Student: How does a binder grip a helical surface where methionines, prolines and a tyrosine lie among asparagines and charged side chains? It has to cover the nonpolar patches without leaving polar groups buried and unpaired. The target is an antibiotic biosynthesis monooxygenase from Caldilineaceae.

Target sequence: MTDRIRMVAEFTVKPENLAAFKRLVGQIVDLVARNEPDALSYEWFFNDDESICTILEVYKDVPAVNAHMANVGPTLYEIMDVAPMTLLHVCGAVPDEMKPTIASMGGTVHTPFAGITREFVAA

Starting 69-residue minibinder: MKTREEKKRELEEHIRAGEDQAEGSIRILEMVKKKGLPPEVYRSLLRMFESAAEYFLERLRELIRELFS

Co-folded model of the target and the binder:
């Protein structure tokens, strides 16, 4: 079993807030890229009309998630101010002390059941 | 193999990340109090940030050892 923590979240974006949303996502991606070597994947995706943005996240372990919240928590709340976070699933072996924070953001915790993970190996 | 300059850059980047984490932690804890969220949310965040601080320190020790070994 891996210690990985995986997340999926959705944000609903109104047209009048789209430019601000994109700017803030650029800022949060920059913060993650600079400060979080253990955020193994942090990728944002739009649907066709850019009304829904999905993020897929992979963290090395629980400490990496805690560092992520400390690093970008304020920017995440700015994003939520311009685009409600309408879904948050936190997947992995999550300690009890993190659950109140997850719940306060409207999230749910999902424990491992089955699967495989293969590592990407560049050339 | 990492050069000495690459190791120094990693150490400097880690220190900057720690400064950003400290600022973010303070801002989030102040916001949670202002919003009046339940005490268990505040305590949950405190424990998460304590863990982040321990993680930061462990990595800092590693980077110093690599640079000065």
């Amino acid at each position: 079993m891996t210690d990985r923590i995986r997340m999926v979240a959705e944000f609903t974006v109104k047209p009048e807030n789209l430019a601000a949303f994109k700017r803030l996502v650029g800022q949060i991606v920059d913060l993650v890229a600079r400060n979080e070597p253990d955020a193994l994947s942090y990728e944002w995706f739009f649907n066709d009309d850019e009304s829904i943005c999905t993020i897929l996240e992979v963290y090395k372990d629980v400490p990496a998630v805690n560092a992520h919240m400390a690093n970008v928590g304020p920017t995440l709340y700015e994003i939520m101010d311009v685009a409600p976070m309408t879904l948050l699933h936190v997947c992995g072996a999550v300690p009890d002390e993190m659950k109140p924070t997850i719940a306060s953001m409207g999230g749910t915790v999902h424990t491992p059941f089955a699967g495989i993970t293969r590592e990407f190996v560049a050339a | 193999m990492k050069t000495r300059e690459e190791k120094k850059r990693e150490l400097e980047e880690h220190i900057r990340a720690g400064e950003d984490q400290a600022e973010g932690s303070i801002r989030i804890l102040e916001m949670v109090k202002k919003k009046g969220l339940p005490p268990e949310v505040y305590r949950s965040l405190l424990r998460m940030f304590e863990s982040a601080a321990e993680y930061f320190l462990e990595r800092l020790r590693e980077l110093i050892r690599e640079l000065f070994s």

Tutor: The binder lays two helices across that surface. Every structure and outcome here is a prediction, with no measured affinity behind it. Each design is compared with the baseline, the best one so far, and replacements always refer to the binder.

Student: What does Q21E/F49Y do, with one replacement in each helix?

Tutor: Predicted binding is far weaker. Q21 packs against the target's A67, A70 and N71, and F49 against its M69 and A70, but each new residue keeps only A70. The added charge or hydroxyl may suit this partly nonpolar patch poorly, though their effects cannot be separated.

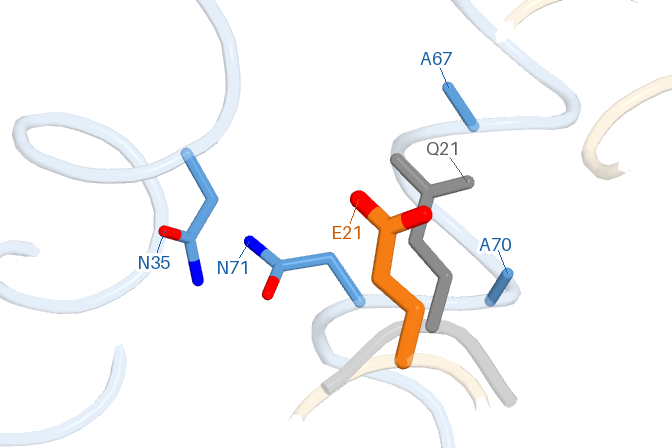
Q21E near target N35, A67, A70 and N71, with the old side chain gray, the new one orange and target residues blue. Dashes in these pictures mark polar contacts in a single prediction; the text follows the consensus of the predictions, so the two can differ.

Student: And F49V/F68R, both in helix 2?

Tutor: That design is far inferior by the score. The short valine loses the ring's contacts with target M69 and A70, while position 68 makes no lasting contact in either form. Binder S44 also loses its hydrogen bond to the backbone of target T101. Neither replacement can be blamed alone.

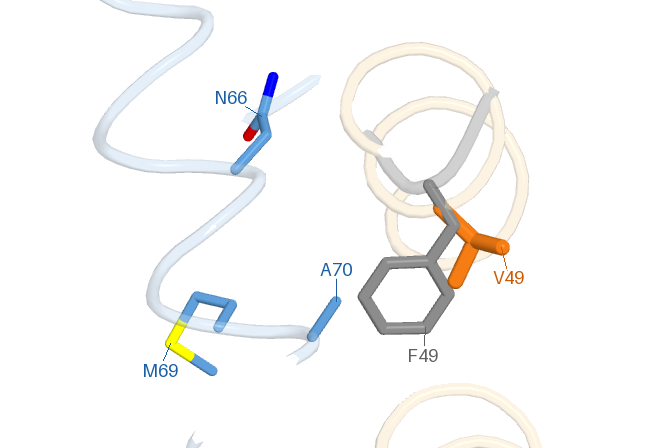
F49V beside target N66, M69 and A70.

Student: How does F49W/S51A fare?

Tutor: It gives much weaker predicted binding. Despite its size, tryptophan finds no stable hold on the target. Alanine at 51, also in helix 2, lacks the hydroxyl that bonds to target N66, so a polar contact goes along with the packing.

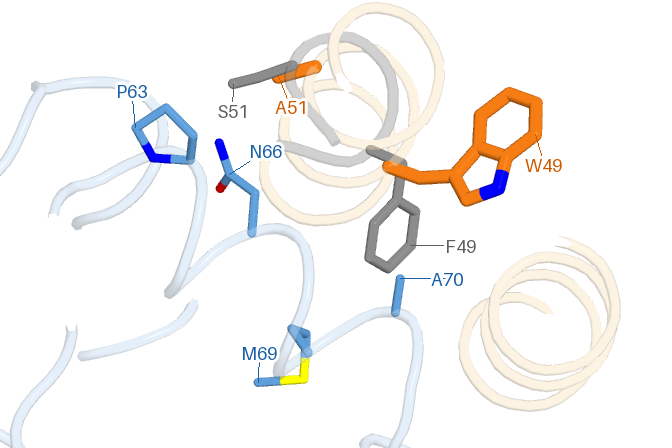
F49W/S51A with target P63, N66, M69 and A70.

Student: What about A17S/E40L/S51A/Y55F?

Tutor: By the score it is far inferior, and the binder sits differently. S17 bonds to target R34 where alanine rests on N35, L40 leaves target P100, and A51 cannot bond to target N66. F55 lacks tyrosine's hydrogen bond to target D38 and lies against N35, A67, A70 and N71. The lost hydroxyls may help set the original orientation.

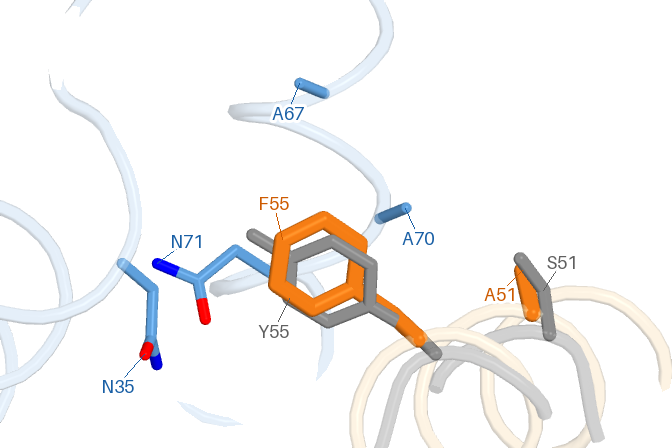
Y55F and S51A near target N35, A67, A70 and N71, with the old binder overlaid on the new pose.

Student: What happens with R27K/F49V?

Tutor: Predicted binding is stronger, and this becomes the baseline. In helix 1, lysine keeps arginine's packing against target P74 but drops its salt bridge to E78, and V49 has no steady partner. Elsewhere, binder M31 reaches target P74, R47 pairs with target E97, and L45 trades packing on target T101 for a backbone hydrogen bond. These gains may outweigh the losses. Evidently the ring at 49 is dispensable here.

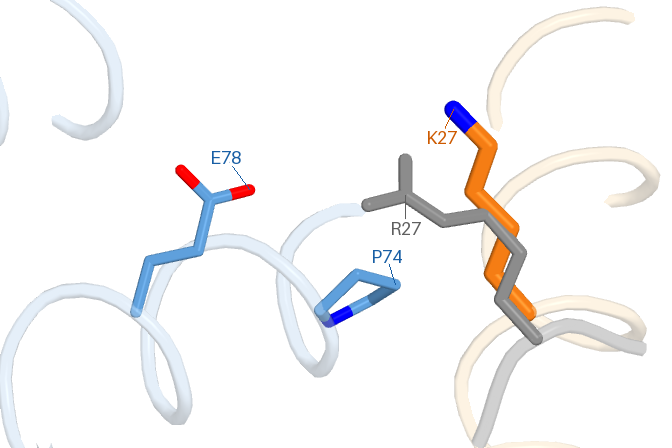
R27K with target P74 and E78.

Student: From there, what does A17H do in helix 1?

Tutor: Predicted binding becomes far weaker. Histidine keeps alanine's contact with target N35 and even adds a hydrogen bond, while binder A52 loses target N66. The contacts hardly explain so large a drop; perhaps the ring is awkward to accommodate.

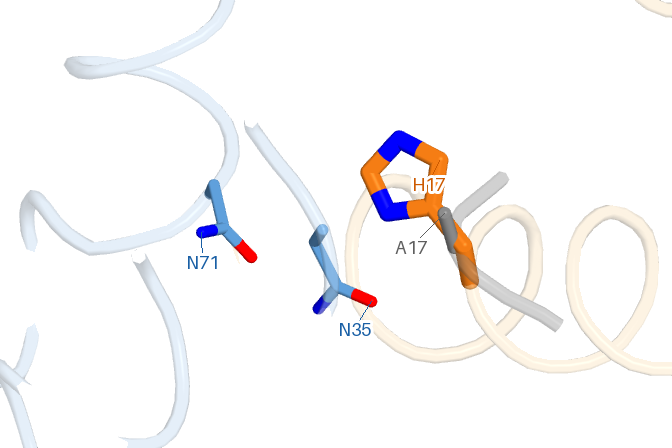
A17H beside target N35 and N71.

Student: And reversing a charge with K27E?

Tutor: The design is about level by the score, so K27 stays. Both side chains rest against target P74, suggesting that this contact depends on their carbon stems more than their charge.

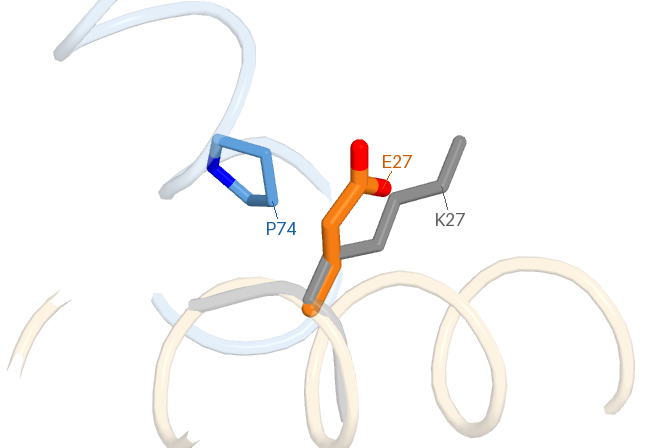
K27E next to target P74.

Student: How about A17H/D20Y/Q21V/M48S?

Tutor: It is far inferior by the score, and no reliable bound arrangement emerges. In the baseline, D20 pairs with target R34 and bonds to N35, A17 and Q21 touch target N35 and A70 respectively, and M48 nestles among target N66, M69, M98 and T101. Removing the carboxylate and the long methionine plausibly hurts, but A17H is already damaging alone.

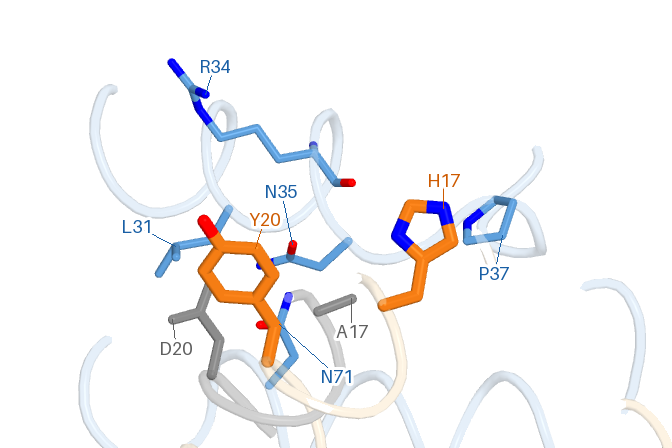
D20Y and A17H with target L31, R34, N35, P37 and N71.

Student: What comes of D20H/V32F in helix 1?

Tutor: Predicted binding is essentially unchanged, and the baseline stands. H20 exchanges target R34 and N35 for L31 and N71, bonding to the latter's backbone. F32 packs against target Y77 and T101, where valine only grazes Y77. However, binder I28 and M31 lose target P74, so gains and losses may cancel.

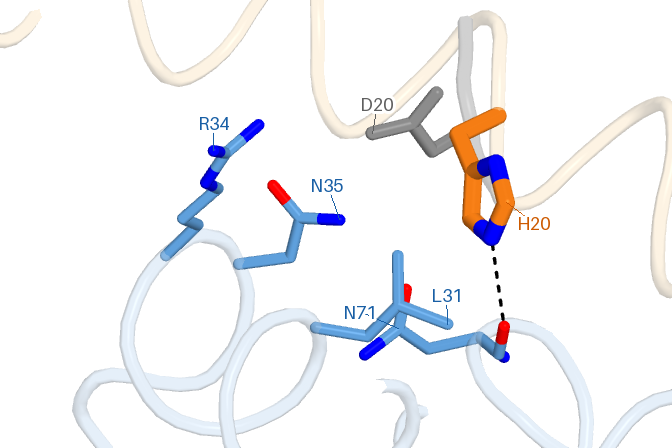
D20H among target L31, R34, N35 and N71.

Student: What does S44T do in helix 2?

Tutor: It makes predicted binding much weaker. Serine bonds to the backbones of target E97 and T101 and to the T101 side chain. Threonine packs against E97, M98 and T101 but keeps only the E97 bond, and binder L45 loses its backbone bond too. The extra methyl probably disrupts a closely fitted polar network.

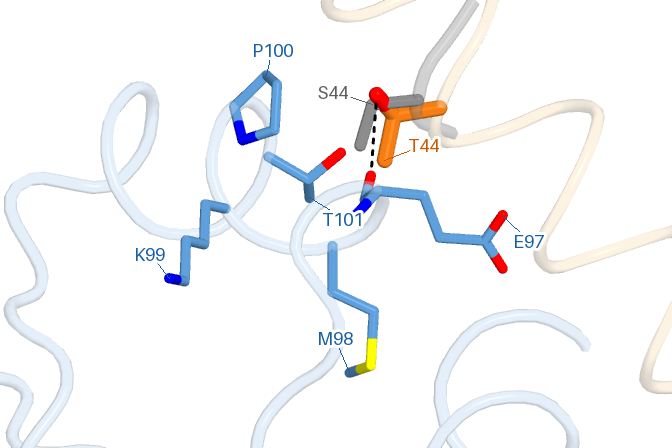
S44T with target E97, M98, K99, P100 and T101.

Student: And I28V in helix 1?

Tutor: This design is superior by the score and is carried forward. Valine, one carbon smaller, still touches target G73, P74 and Y77. Binder V32 now packs against target Y77 and V49 against target A70, although R47's salt bridge and S51's hydrogen bond disappear. Less bulk may let neighboring residues settle onto the surface.

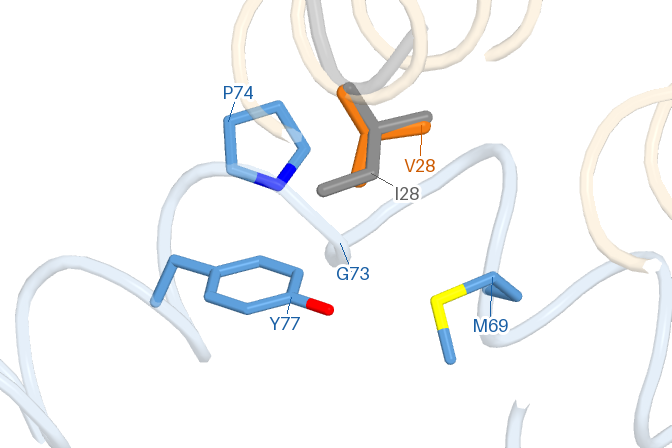
I28V against target M69, G73, P74 and Y77.

Student: What about L37Y/V41R?

Tutor: Predicted binding is far weaker, with no dependable placement of the binder. In the baseline, loop residue L37 only brushes target S104, while V41 in helix 2 sits against target P100 and S104. A long, charged arginine may fit badly there, though the tyrosine could also contribute.

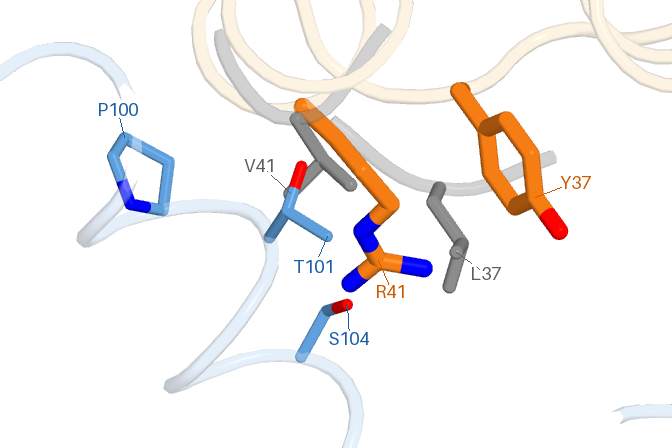
L37Y/V41R overlaid on the earlier design's pose, near target P100, T101 and S104.

Student: How does M31V/E40M/L45Y/V49N compare?

Tutor: It is inferior by the score. Y45 keeps leucine's contact with target M69, adds Y77 and T101, and hydrogen-bonds to Y77, while position 40 still touches target P100. But V31 loses target P74, N49 scarcely reaches target A70, and binder V32 leaves Y77. The tyrosine's gains may not repay that lost nonpolar packing.

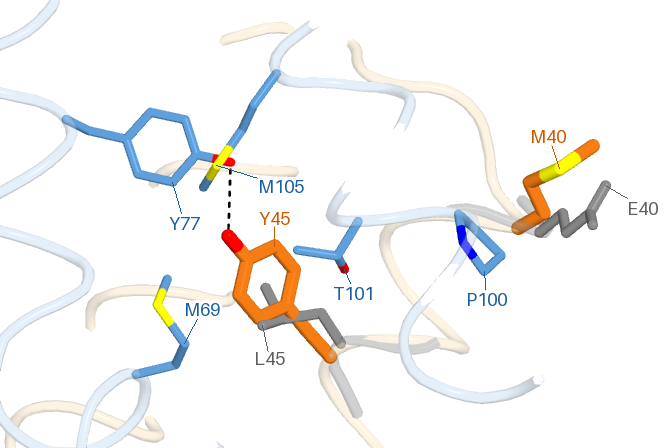
L45Y and E40M with target M69, Y77, P100, T101 and M105.

Student: And K8E/G24N/S51D/Y55T?

Tutor: Stronger predicted binding makes this the new baseline. In helix 1, where glycine hardly meets the target, N24 bonds to the backbone of target N71 and packs against N71 and P74. D51 restores a hydrogen bond to target N66. T55 gives up tyrosine's bond to target D38, and position 8 has no lasting contact either way. The new polar contacts are plausible causes, but no replacement is isolated.

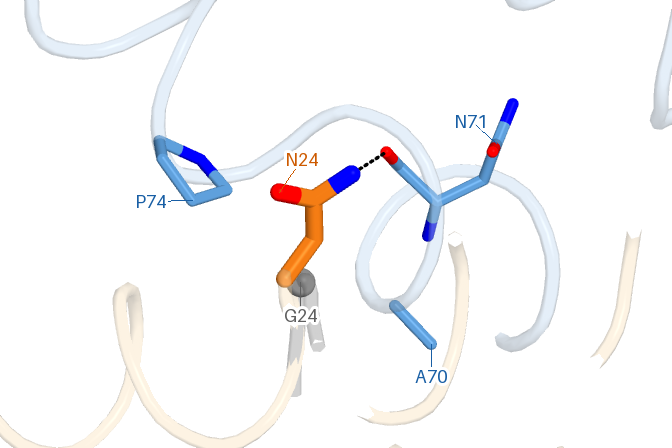
G24N beside target A70, N71 and P74.

Student: What does K27R/M48A/D51S/T55R give?

Tutor: Predicted binding is weaker. R27 forms a salt bridge with target E78, R55 forms them with target D38 and D61, and S51 keeps the bond to target N66. Yet A48 retains only N66, losing target M69, M98 and T101. Exposed ion pairs compete with water and probably cannot make up for methionine's packing.

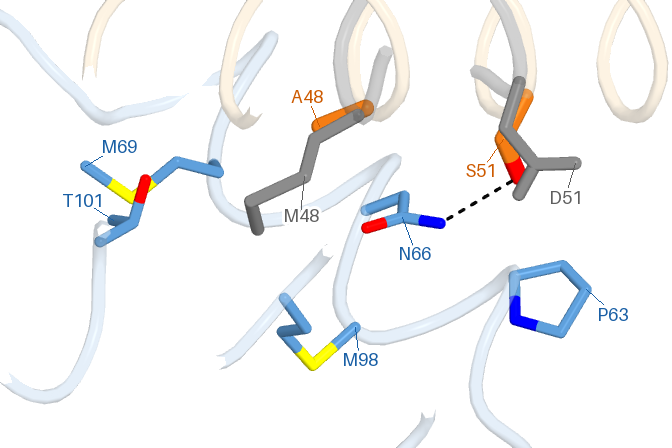
M48A and D51S with target P63, N66, M69, M98 and T101.

Student: What happens with V28I on this baseline?

Tutor: The result is far inferior by the score, so valine stays. Isoleucine holds target P74 but loses G73 and Y77. Binder M31 and V32 lose packing, and L45 its backbone bond. Since isoleucine reaches G73 and Y77 in the starting design, its fit seems to depend on its neighbors, but both direct comparisons favor valine.

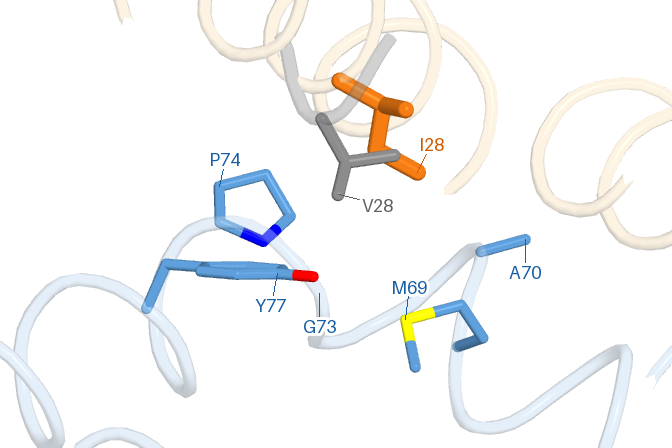
V28I against target M69, A70, G73, P74 and Y77.

Student: Which design is best overall?

Tutor: The one carrying K8E/G24N/R27K/I28V/F49V/S51D/Y55T. Its predicted binding is far stronger than the starting design's, and its interface is modelled with confidence.

Final sequence: MKTREEKERELEEHIRAGEDQAENSIKVLEMVKKKGLPPEVYRSLLRMVEDAAETFLERLRELIRELFS

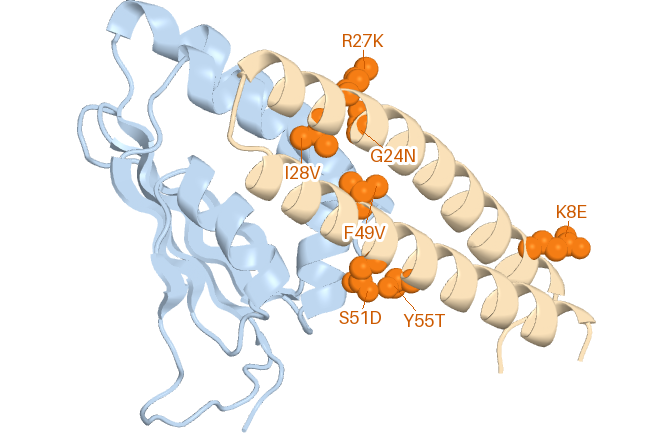
The whole final complex, with the target pale blue, the binder pale orange and side chains that differ from the start as orange spheres.

Student: So what does this target want from a binder?

Tutor: The predictions favor compact packing bordered by short polar contacts. On helix 1, that means valine at 28, with M31 and V32, over the target's G73, P74 and Y77 patch, and a small alanine at 17. The best design also bonds N24 to target N71 and D20 to target R34 and N35, although histidine at 20 is tolerated alongside V32F. Position 27 accepts either charge.

On helix 2, they favor serine at 44 for bonding to target E97 and T101, a long nonpolar side chain at 48 against target M69 and M98, and a hydrogen-bonding partner at 51 for target N66. V41 and L45 supply nonpolar packing, and 49 needs no aromatic ring.

The clearest things to avoid are A17H, V28I and S44T, each of which adds bulk and alone weakens predicted binding greatly. Shortening M48 or putting arginine at 41 also looks unfavorable, though that evidence comes from combined replacements. Extra hydrogen bonds or salt bridges do not guarantee a better prediction when the surrounding fit suffers.